Biochemist: The target is Short-chain dehydrogenase/reductase SDR from Gammaproteobacteria bacterium, possibly a single domain of it. The structures here are computer models, and the binding outcomes are predictions scored from those models, not measurements.
Target sequence: MPSLLVTGANRGLGFAFARSYSAYGWKVIATCRAPEKATELQHLAKKSDSQVMIEKLDVLDHEAIDALAARHRGRSLDLLINNAGIVGPFPYAEHLKRQRFGTLDYELWTEVVRTNSFAPVKMAEAFLESLLLGKNPKIVSVSSTVGSNVESTIPSYLYGSSKATLNKVMTLLAQTLRKHEIIVALLCPGHAKTRMGLETNANIEVQDSCAGMCKLIDELTMSDTGTFTRYNGEPIAW
Starting binder: NNRILSEEELNAIVEELNKLVEADPDFTKKAVREAKLYFRQMLKEFGDTLTLDMIIEFVDLFMEMRDLHPEDFDDDDDN

Computed backbone of the complex, before any changes:
Amino acid sequence: MPSLLVTGANRGLGFAFARSYSAYGWKVIATCRAPEKATELQHLAKKSDSQVMIEKLDVLDHEAIDALAARHRGRSLDLLINNAGIVGPFPYAEHLKRQRFGTLDYELWTEVVRTNSFAPVKMAEAFLESLLLGKNPKIVSVSSTVGSNVESTIPSYLYGSSKATLNKVMTLLAQTLRKHEIIVALLCPGHAKTRMGLETNANIEVQDSCAGMCKLIDELTMSDTGTFTRYNGEPIAW
Amino acid sequence: NNRILSEEELNAIVEELNKLVEADPDFTKKAVREAKLYFRQMLKEFGDTLTLDMIIEFVDLFMEMRDLHPEDFDDDDDN
Repeated sequence: MPSLLVTGANRGLGFAFARSYSAYGWKVIATCRAPEKATELQHLAKKSDSQVMIEKLDVLDHEAIDALAARHRGRSLDLLINNAGIVGPFPYAEHLKRQRFGTLDYELWTEVVRTNSFAPVKMAEAFLESLLLGKNPKIVSVSSTVGSNVESTIPSYLYGSSKATLNKVMTLLAQTLRKHEIIVALLCPGHAKTRMGLETNANIEVQDSCAGMCKLIDELTMSDTGTFTRYNGEPIAW
Repeated sequence: NNRILSEEELNAIVEELNKLVEADPDFTKKAVREAKLYFRQMLKEFGDTLTLDMIIEFVDLFMEMRDLHPEDFDDDDDN
């Protein structure tokens, strides 16, 4: 039975991954910062008859990451999904000023980089032994087109640079882990931007990005390591 | 769409964005309120350089934040 560990699994895309892989018959380690508040994830775990296990994890806490890996030592891991991420604290309107040249918030920037960029690397280090026991091991990190130097046009100093940093460190990790035949890939989820009606194409539909990403993940081979791809399979310019 | 938009054009676009989020059944009351504040702040911080492509990206970024942290937008937090 293949196994998944997914970070930030309490709601949204992370929860969608946990539910999808549970339906595929995988064992799922679903992490989140506050399991007691993750009502939908708790319901999924109960219905799964121990196929989905909830683990408390703040990805900024490196000792907690090491402890989690130690509790699962000797068990294989076939897929690590780095989904946990932040733009910054709520409310989100204030983040625009904090990311603007002239009013940049360097303490927030540090937190965003540690969460979005450093934690995925730390997760890979801590779970390397488990991945080495996997049959066809993959590390997938959820990135964003905002981190593309070519495709993004907005001045997102904090979030954009953190995703660009994630992109870079994951390409380095792909090189490092090639000898172990561990696939390392970056995927970008889709958004409902065309549903918002700003473009003139009236028949635009929102795709389920989780389903698209799951299909891509299943199809990954070592020839795909180090790639940056949309949920629909299109490559993203760096 | 990479020309810089006029103030009149920007105000019209934000008005249209407000209508779209108000009409979207997937938006909680809290999410609508936060989106409207976000669109207004976008104009305040970047209005003199905004193009339509940039506005689309900012809207996509807001949607990405909502998808990453949907709990920040739950009306249950107001109870």
I only have budget for variants that improve binding. The first candidate carries E45Y, E57N, P70Q and D72F. In the binder, Glu45 on helix 2 pairs its charge with the target's Arg100, and Glu57 on helix 3 hydrogen-bonds to target Ser152 and Thr153. In the loop after helix 3, Pro70 packs on Arg11 and Gly12, and Asp72 hydrogen-bonds to Tyr92. Does the set qualify?

Structural biologist: It doesn't; predicted binding falls sharply, and the starting design stays the working design. The model finds no reliable placement for this binder, so no new contacts can be read. Losing two acidic side chains that held polar partners may contribute, but the four changes can't be separated.

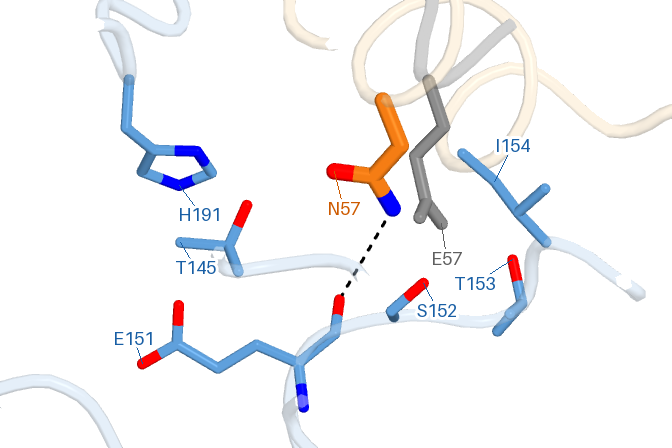
Close-up of E57N, with the old side chain in gray, the new one in orange and the target's residues, among them Ser152, Thr153 and Ile154, in blue. Here and below, any dashes link polar atoms that lie close in one sampled model; the text goes by what most predictions agree on, which may be fewer bonds.

Biochemist: Next, D60G and D67M, both on helix 3. Binder Asp60 hydrogen-bonds to the backbone of target Lys193, while Asp67 only grazes Gly12, Leu13 and His191. Is this candidate predicted to improve on the working design?

Structural biologist: Yes, an improvement, and both substitutions are carried forward. Met67 now packs against the target's Pro189, Ile204, Val206 and Ser209, whereas Gly60 makes only slight contact with His191. A long nonpolar side chain probably suits that largely nonpolar patch better than a charged one, though the two changes were not tested apart.

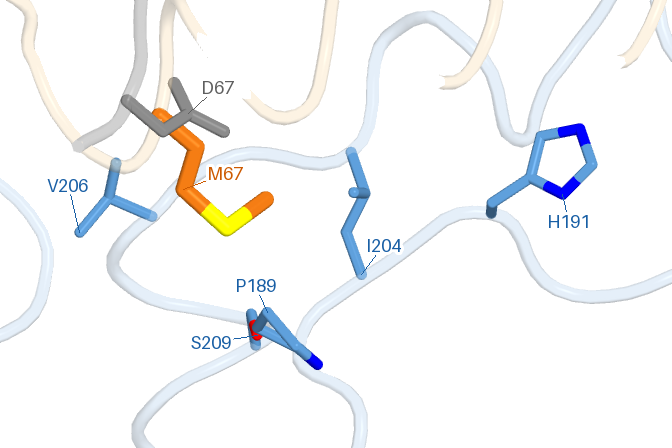
Close-up of D67M beside the target's Pro189, Ile204, Val206 and Ser209.

Biochemist: How do D24N, F46Y, M63N and M65A together alter the way the binder recognises the target? Asp24, in the loop after helix 1, and Met63, on helix 3, have no steady contact. Phe46 on helix 2 packs on target Leu96, Arg100 and Pro155; Met65 on helix 3 packs on Val87, Tyr92 and Tyr159.

Structural biologist: Recognition is predicted to improve, and all four substitutions join the working design. Asn24 hydrogen-bonds to the target's Asn203 and Glu205, and Asn63 to the backbone of Ile204. Tyr46 keeps Arg100 and Pro155; Ala65 keeps Val87 and Tyr92. The new polar contacts are a plausible reason, but the credit is shared.

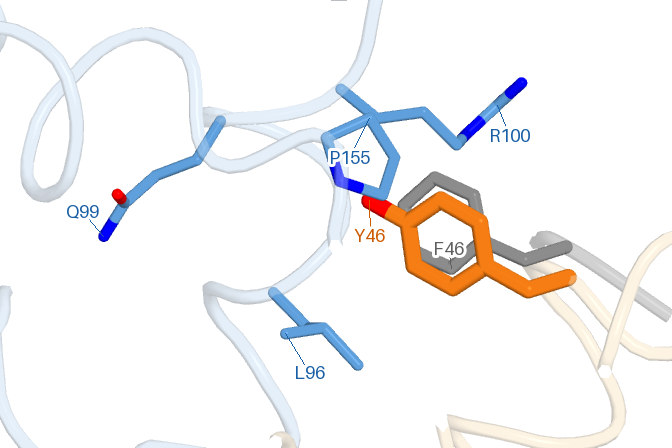
Close-up of F46Y beside the target's Leu96, Arg100 and Pro155.

Biochemist: L20F, E45D, G60D and A65E next. Binder Leu20, on helix 1, packs on target Glu199. Glu45 packs on Lys97 and Arg100 and pairs with Arg100's charge. Gly60 grazes His191 and Asn201, and Ala65 sits on Val87 and Tyr92. Does this one qualify for my budget?

Structural biologist: It doesn't; predicted binding drops a long way, and the working design stands. Phe20 shifts to Asn201, Asp60 packs on His191, and Glu65 keeps its neighbors. Asp45 loses the salt bridge, leaving a hydrogen bond from its own backbone to Arg100. Its shorter side chain may be part of the problem, but four changes arrived together.

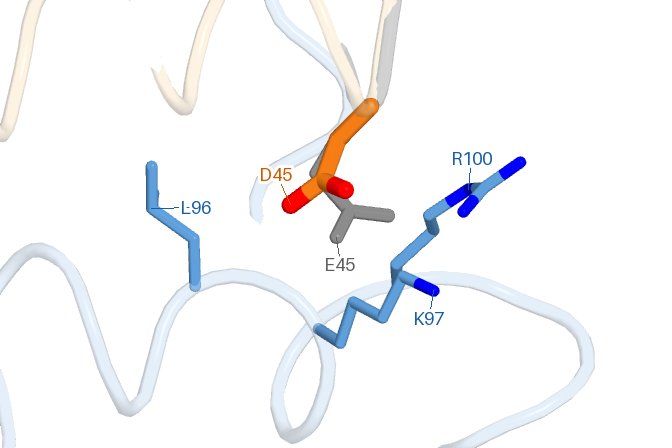
Close-up of E45D beside the target's Leu96, Lys97 and Arg100.

Biochemist: Would Y46F with R66N be an improvement on the working design? Binder Tyr46 packs on target Arg100 and Pro155, and Arg66, on helix 3, forms a salt bridge with Glu205.

Structural biologist: No, a step backward by prediction, so neither is kept. Phe46 holds the same two neighbors, but Asn66 has no steady contact. Losing a positive charge opposite Glu205 is the likelier cause, though the pair doesn't prove it.

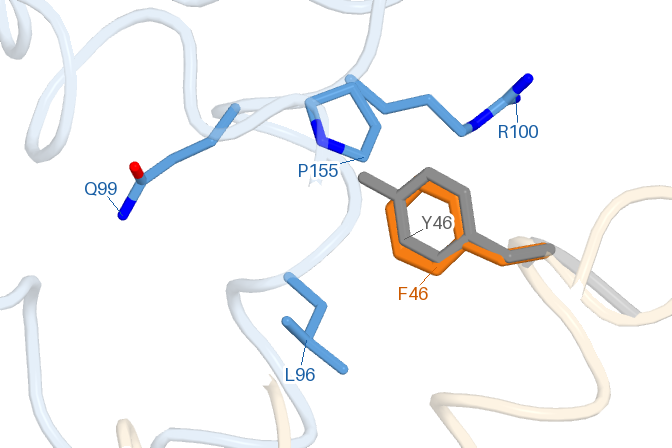
Close-up of Y46F beside the target's Arg100 and Pro155.

Biochemist: How does recognition change with Y38F, G60D, M67D and H69N? Binder Tyr38, on helix 2, packs on target Tyr92, Ala93 and Leu96. Gly60 makes slight contact. Met67 packs on Leu13, Pro189, Ile204, Glu205 and Val206, and His69, in the loop after helix 3, hydrogen-bonds to the backbone of Gly85.

Structural biologist: Recognition is predicted to worsen greatly, and the working design is unchanged. The whole binder shifts. Phe38 loses Ala93, Asp60 still only grazes His191, Asp67 has only fleeting contacts, and Asn69 loses its hydrogen bond. A negative charge at 67 probably fits poorly among nonpolar residues and near Glu205, but it is one change of four.

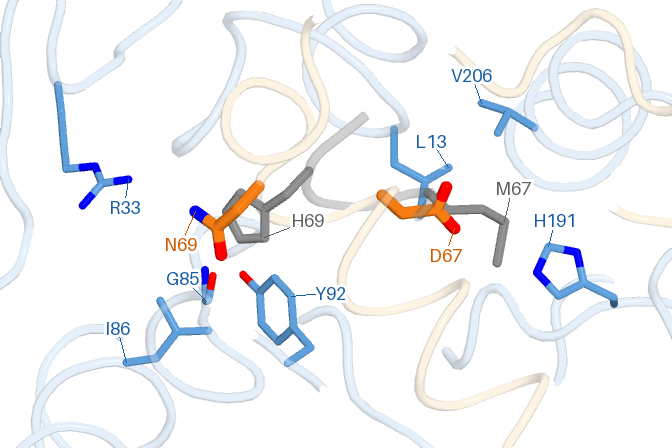
Close-up of M67D and H69N, with the target's Leu13, Gly85, His191 and Val206 among the residues drawn.

Biochemist: Does the set K30S, L37I, L52V and I56W earn its place? On binder helix 2, Lys30 packs on target Phe90 and Leu37 grazes Ala93. On helix 3, Leu52 packs on Leu198, and Ile56 on Gly197 and Leu198.

Structural biologist: It doesn't; binding is predicted to go down, and the working design remains. Ser30 and Val52 have no steady contact, Ile37 is much as before, and Trp56 only skims Arg195 and Leu198. Side-chain size is a reasonable suspect: two replacements may be too short, and Trp too bulky.

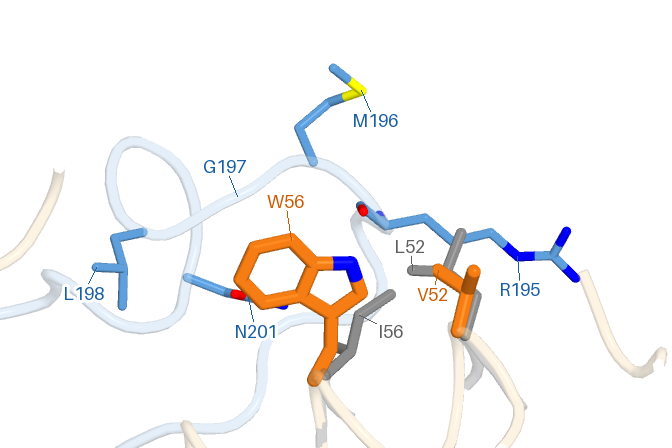
Close-up of I56W and L52V beside the target's Arg195, Gly197 and Leu198.

Biochemist: Now E57M, E71R, D72E and F73Y. Binder Glu57 packs on target Val146, Ser152 and Ile154 and hydrogen-bonds to Ser152, Thr153 and the backbone of Ile154. In the loop after helix 3, Glu71 grazes Asn10 and Arg11, Asp72 packs on Phe90 and Tyr92 and hydrogen-bonds to Tyr92, and Phe73 packs on Tyr92. An improvement?

Structural biologist: No, a large step backward in the predictions; nothing is carried forward. Met57 still packs on the same residues but loses every hydrogen bond, as a nonpolar side chain must. Arg71 lies against Arg11, Glu72 keeps only Phe90, and Tyr73 gains Phe90. The loss at 57 may matter, but it isn't isolated.

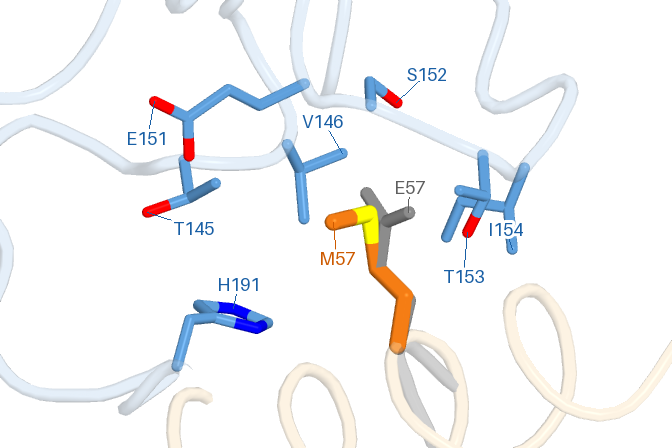
Close-up of E57M beside the target's Val146, Ser152, Thr153 and Ile154.

Biochemist: How would M42R, E45W, E64H and D72V affect recognition? Binder Met42, on helix 2, grazes target Leu96, and Glu45 pairs with Arg100. Glu64, on helix 3, hydrogen-bonds to Ser144, Tyr159 and His191, and Asp72 does so to Tyr92.

Structural biologist: Recognition is predicted to be far worse, and the working design holds. The model can't settle on a dependable placement, so there are no new contacts to interpret. Three acidic side chains with polar partners vanish at once, which may be too much to lose.

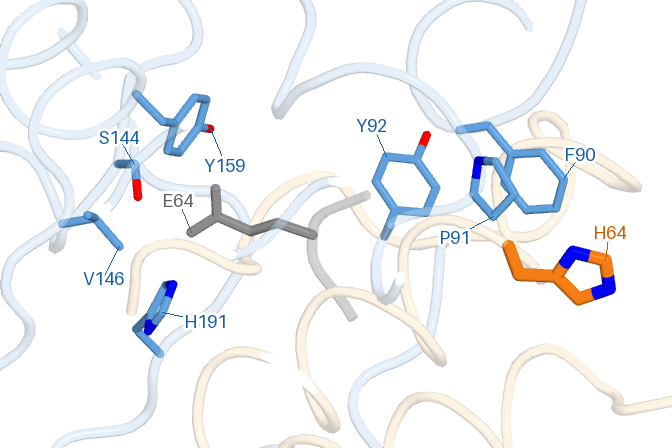
Close-up of E64H, with the variant laid onto the earlier design's pose, beside the target's Ser144, Tyr159 and His191.

Biochemist: Do Q41W and M67V qualify? Binder Gln41, on helix 2, packs on target Ala93 and Leu96; Met67 has the broad packing described earlier.

Structural biologist: They don't; predicted binding falls steeply, and both are dropped. Trp41 trades Leu96 for Glu94, and Val67 retains only Val206. Val is nonpolar too, so its shorter reach is the likely weakness at 67, with Trp41 a possible accomplice.

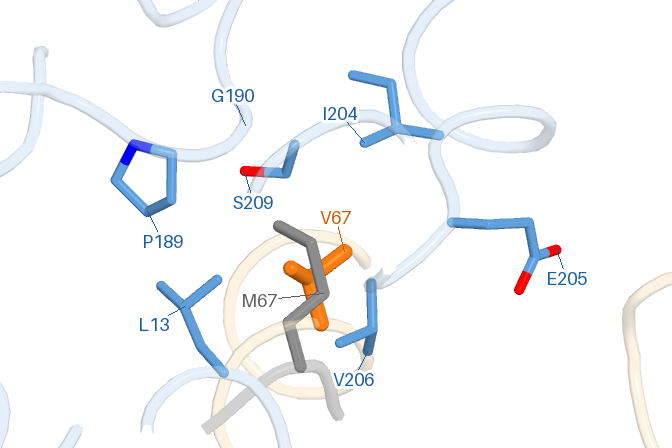
Close-up of M67V beside the target's Leu13, Pro189, Ile204 and Val206.

Biochemist: What about M42L with M67R? Binder Met42 barely meets target Leu96, and Met67 is the same packing residue as before. Better than the working design?

Structural biologist: No, a predicted step backward, so the working design stays. Leu42 packs properly on Leu96. Arg67 gains a salt bridge with Glu205 but gives up Leu13, Pro189 and Ile204. One charge pair may not repay that lost nonpolar packing.

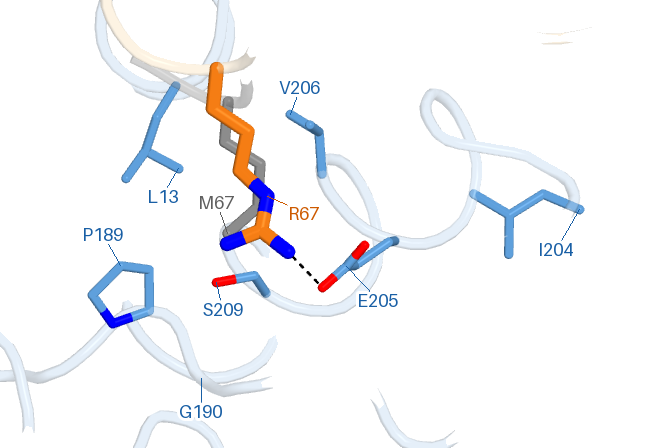
Close-up of M67R beside the target's Leu13, Pro189, Ile204 and Glu205.

Biochemist: How do L20H and Y38I change recognition? Binder Leu20 packs on target Glu199, and Tyr38 on Tyr92, Ala93 and Leu96.

Structural biologist: Recognition is predicted to worsen, and neither is kept. His20 still packs on Glu199, while Ile38 loses Leu96. Replacing the larger aromatic side chain may cost contact area, but the listed contacts explain the result only partly.

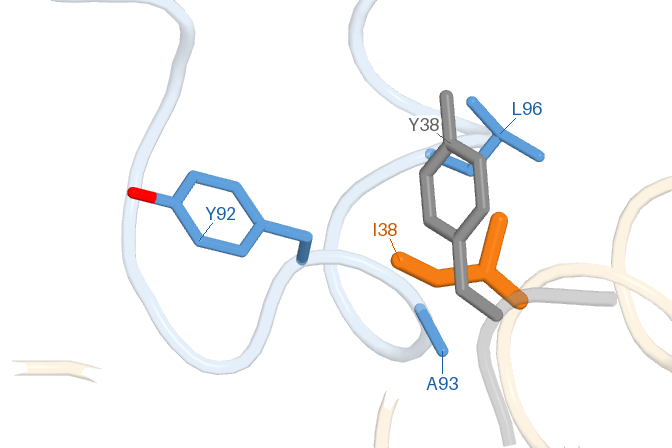
Close-up of Y38I beside the target's Tyr92, Ala93 and Leu96.

Biochemist: E16D, E57K, E64S and E71H: worth the budget? Binder Glu16, on helix 1, grazes target Leu198, and Glu71 grazes Asn10 and Arg11. Glu57 and Glu64 hold the hydrogen bonds already described.

Structural biologist: Not by prediction; binding goes down heavily, and the working design survives intact. Asp16 has no steady contact. Lys57 switches to the backbone of Glu151 and loses Thr153, Ser64 only grazes Tyr159 and His191, and His71 packs on Arg11. Reversing the charge at 57 and shortening 64 could both hurt.

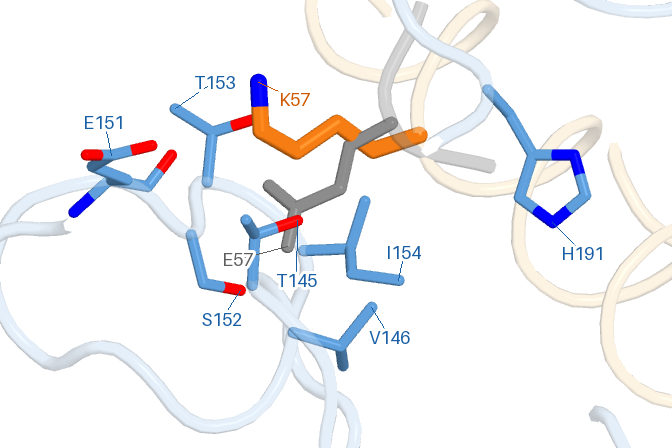
Close-up of E57K beside the target's Glu151, Ser152, Thr153 and Ile154.

Biochemist: Is E64I with P70I predicted to be an improvement? Binder Glu64 hydrogen-bonds to target Ser144, Tyr159 and His191; Pro70 packs on Arg11 and Gly12.

Structural biologist: No, a big step backward, and the working design is kept. Ile64 merely skims Ser144 and Tyr159, and Ile70 keeps Arg11 but not Gly12. Ile's side chain can't hydrogen-bond, a likely handicap at 64, though 70 changed too.

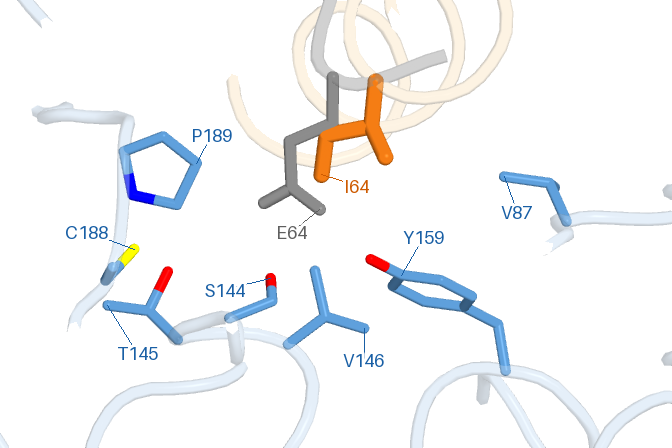
Close-up of E64I beside the target's Ser144 and Tyr159.

Biochemist: How do D26S and D74E affect recognition? Binder Asp26, in the loop before helix 2, lies close to target Glu205, a like charge. Asp74, near the binder's C-terminus, forms a salt bridge with Arg11.

Structural biologist: Recognition is predicted to be essentially unchanged, so the working design is not replaced. Ser26 hydrogen-bonds to Glu205, and Glu74 preserves the salt bridge. Easing the like-charge clash might have been expected to help; the contacts don't clearly say why it doesn't.

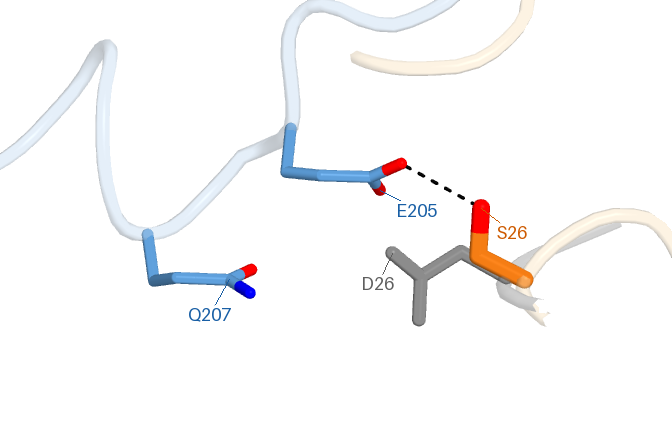
Close-up of D26S beside the target's Glu205 and Gln207.

Biochemist: Does E45D with L68D qualify? Binder Glu45 pairs with target Arg100 and packs on Lys97; Leu68, on helix 3, grazes Arg11 and Asn83.

Structural biologist: It doesn't; binding is predicted to go down, and both are set aside. Asp45 still packs on Arg100 and bonds to it through its backbone, but loses the salt bridge and Lys97. Asp68 only grazes Leu13. The shorter acid again looks like a poor substitute, with 68 as a confounder.

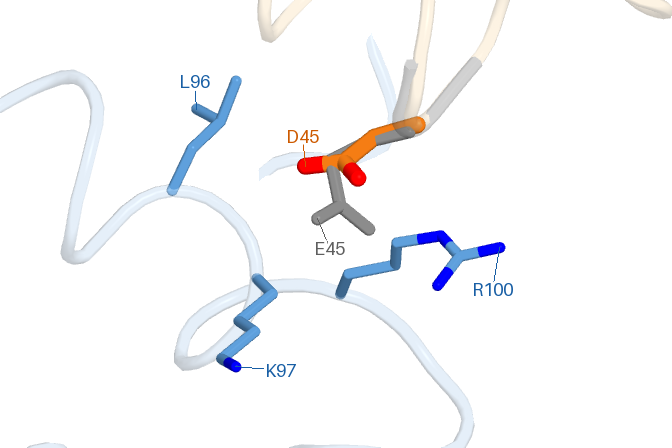
Close-up of E45D beside the target's Lys97 and Arg100.

Biochemist: And K30A, Y38G, E45W and E57S? Binder Lys30 packs on target Phe90, Tyr38 on Tyr92, Ala93 and Leu96, and Glu45 and Glu57 have their usual polar partners. Improvement or not?

Structural biologist: Not an improvement; the predictions put it far behind the working design. Ala30 has no steady contact, Gly38 only grazes Ala93, Trp45 packs on Lys97 and Arg100 without a salt bridge, and Ser57 keeps Thr153 and Ile154 but loses Ser152. Much side-chain contact disappears together, so no single change can be blamed.

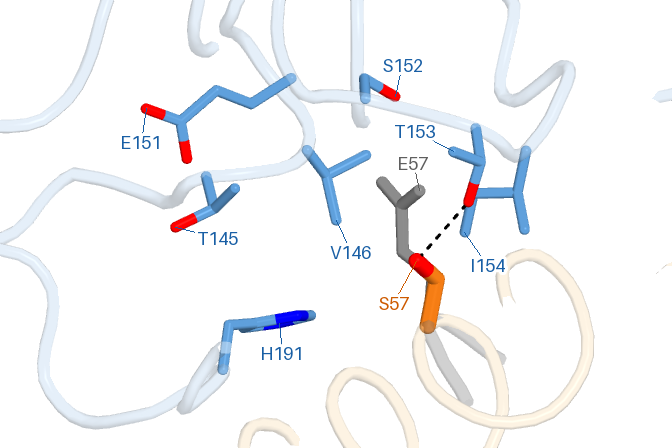
Close-up of E57S beside the target's Ser152, Thr153 and Ile154.

Biochemist: So which design finishes on top?

Structural biologist: The one carrying D24N, F46Y, D60G, M63N, M65A and D67M, predicted to be far better than the starting design.
Final binder: NNRILSEEELNAIVEELNKLVEANPDFTKKAVREAKLYFRQMLKEYGDTLTLDMIIEFVGLFNEARMLHPEDFDDDDDN

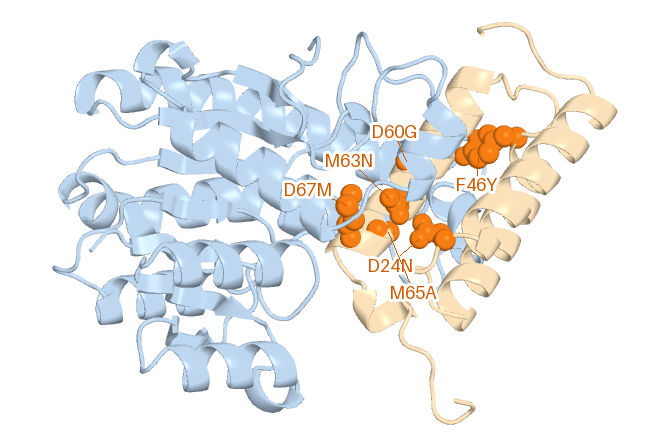
The whole final complex, with the target in pale blue, the binder in pale orange and the side chains that differ from the start as orange spheres.

Biochemist: What does this target want from a binder?

Structural biologist: The predictions favor acids at three helix positions: Glu45 facing Arg100, Glu57 facing Ser152 and Thr153, and Glu64 facing Ser144, Tyr159 and His191. Every replacement tried there sat in a losing set, including the shorter Asp at 45. Asp72, beside Tyr92, shows the same pattern.

At 67, they favor a long, flexible nonpolar side chain: Met beats Asp, while Val and Arg appear only in losing sets. Tyr38 seems best left as a large aromatic with its hydroxyl, and Arg66 as a positive partner for Glu205. Asn24 and Asn63 add polar contacts at the edge, though their gain is shared. Positions 26 and 74 look tolerant of the modest changes tried.

Avoid stripping out several polar partners at once, putting a charge at 67, or crowding 56 with Trp. Hold all of this with some doubt: every candidate combined substitutions, so no position was tested alone.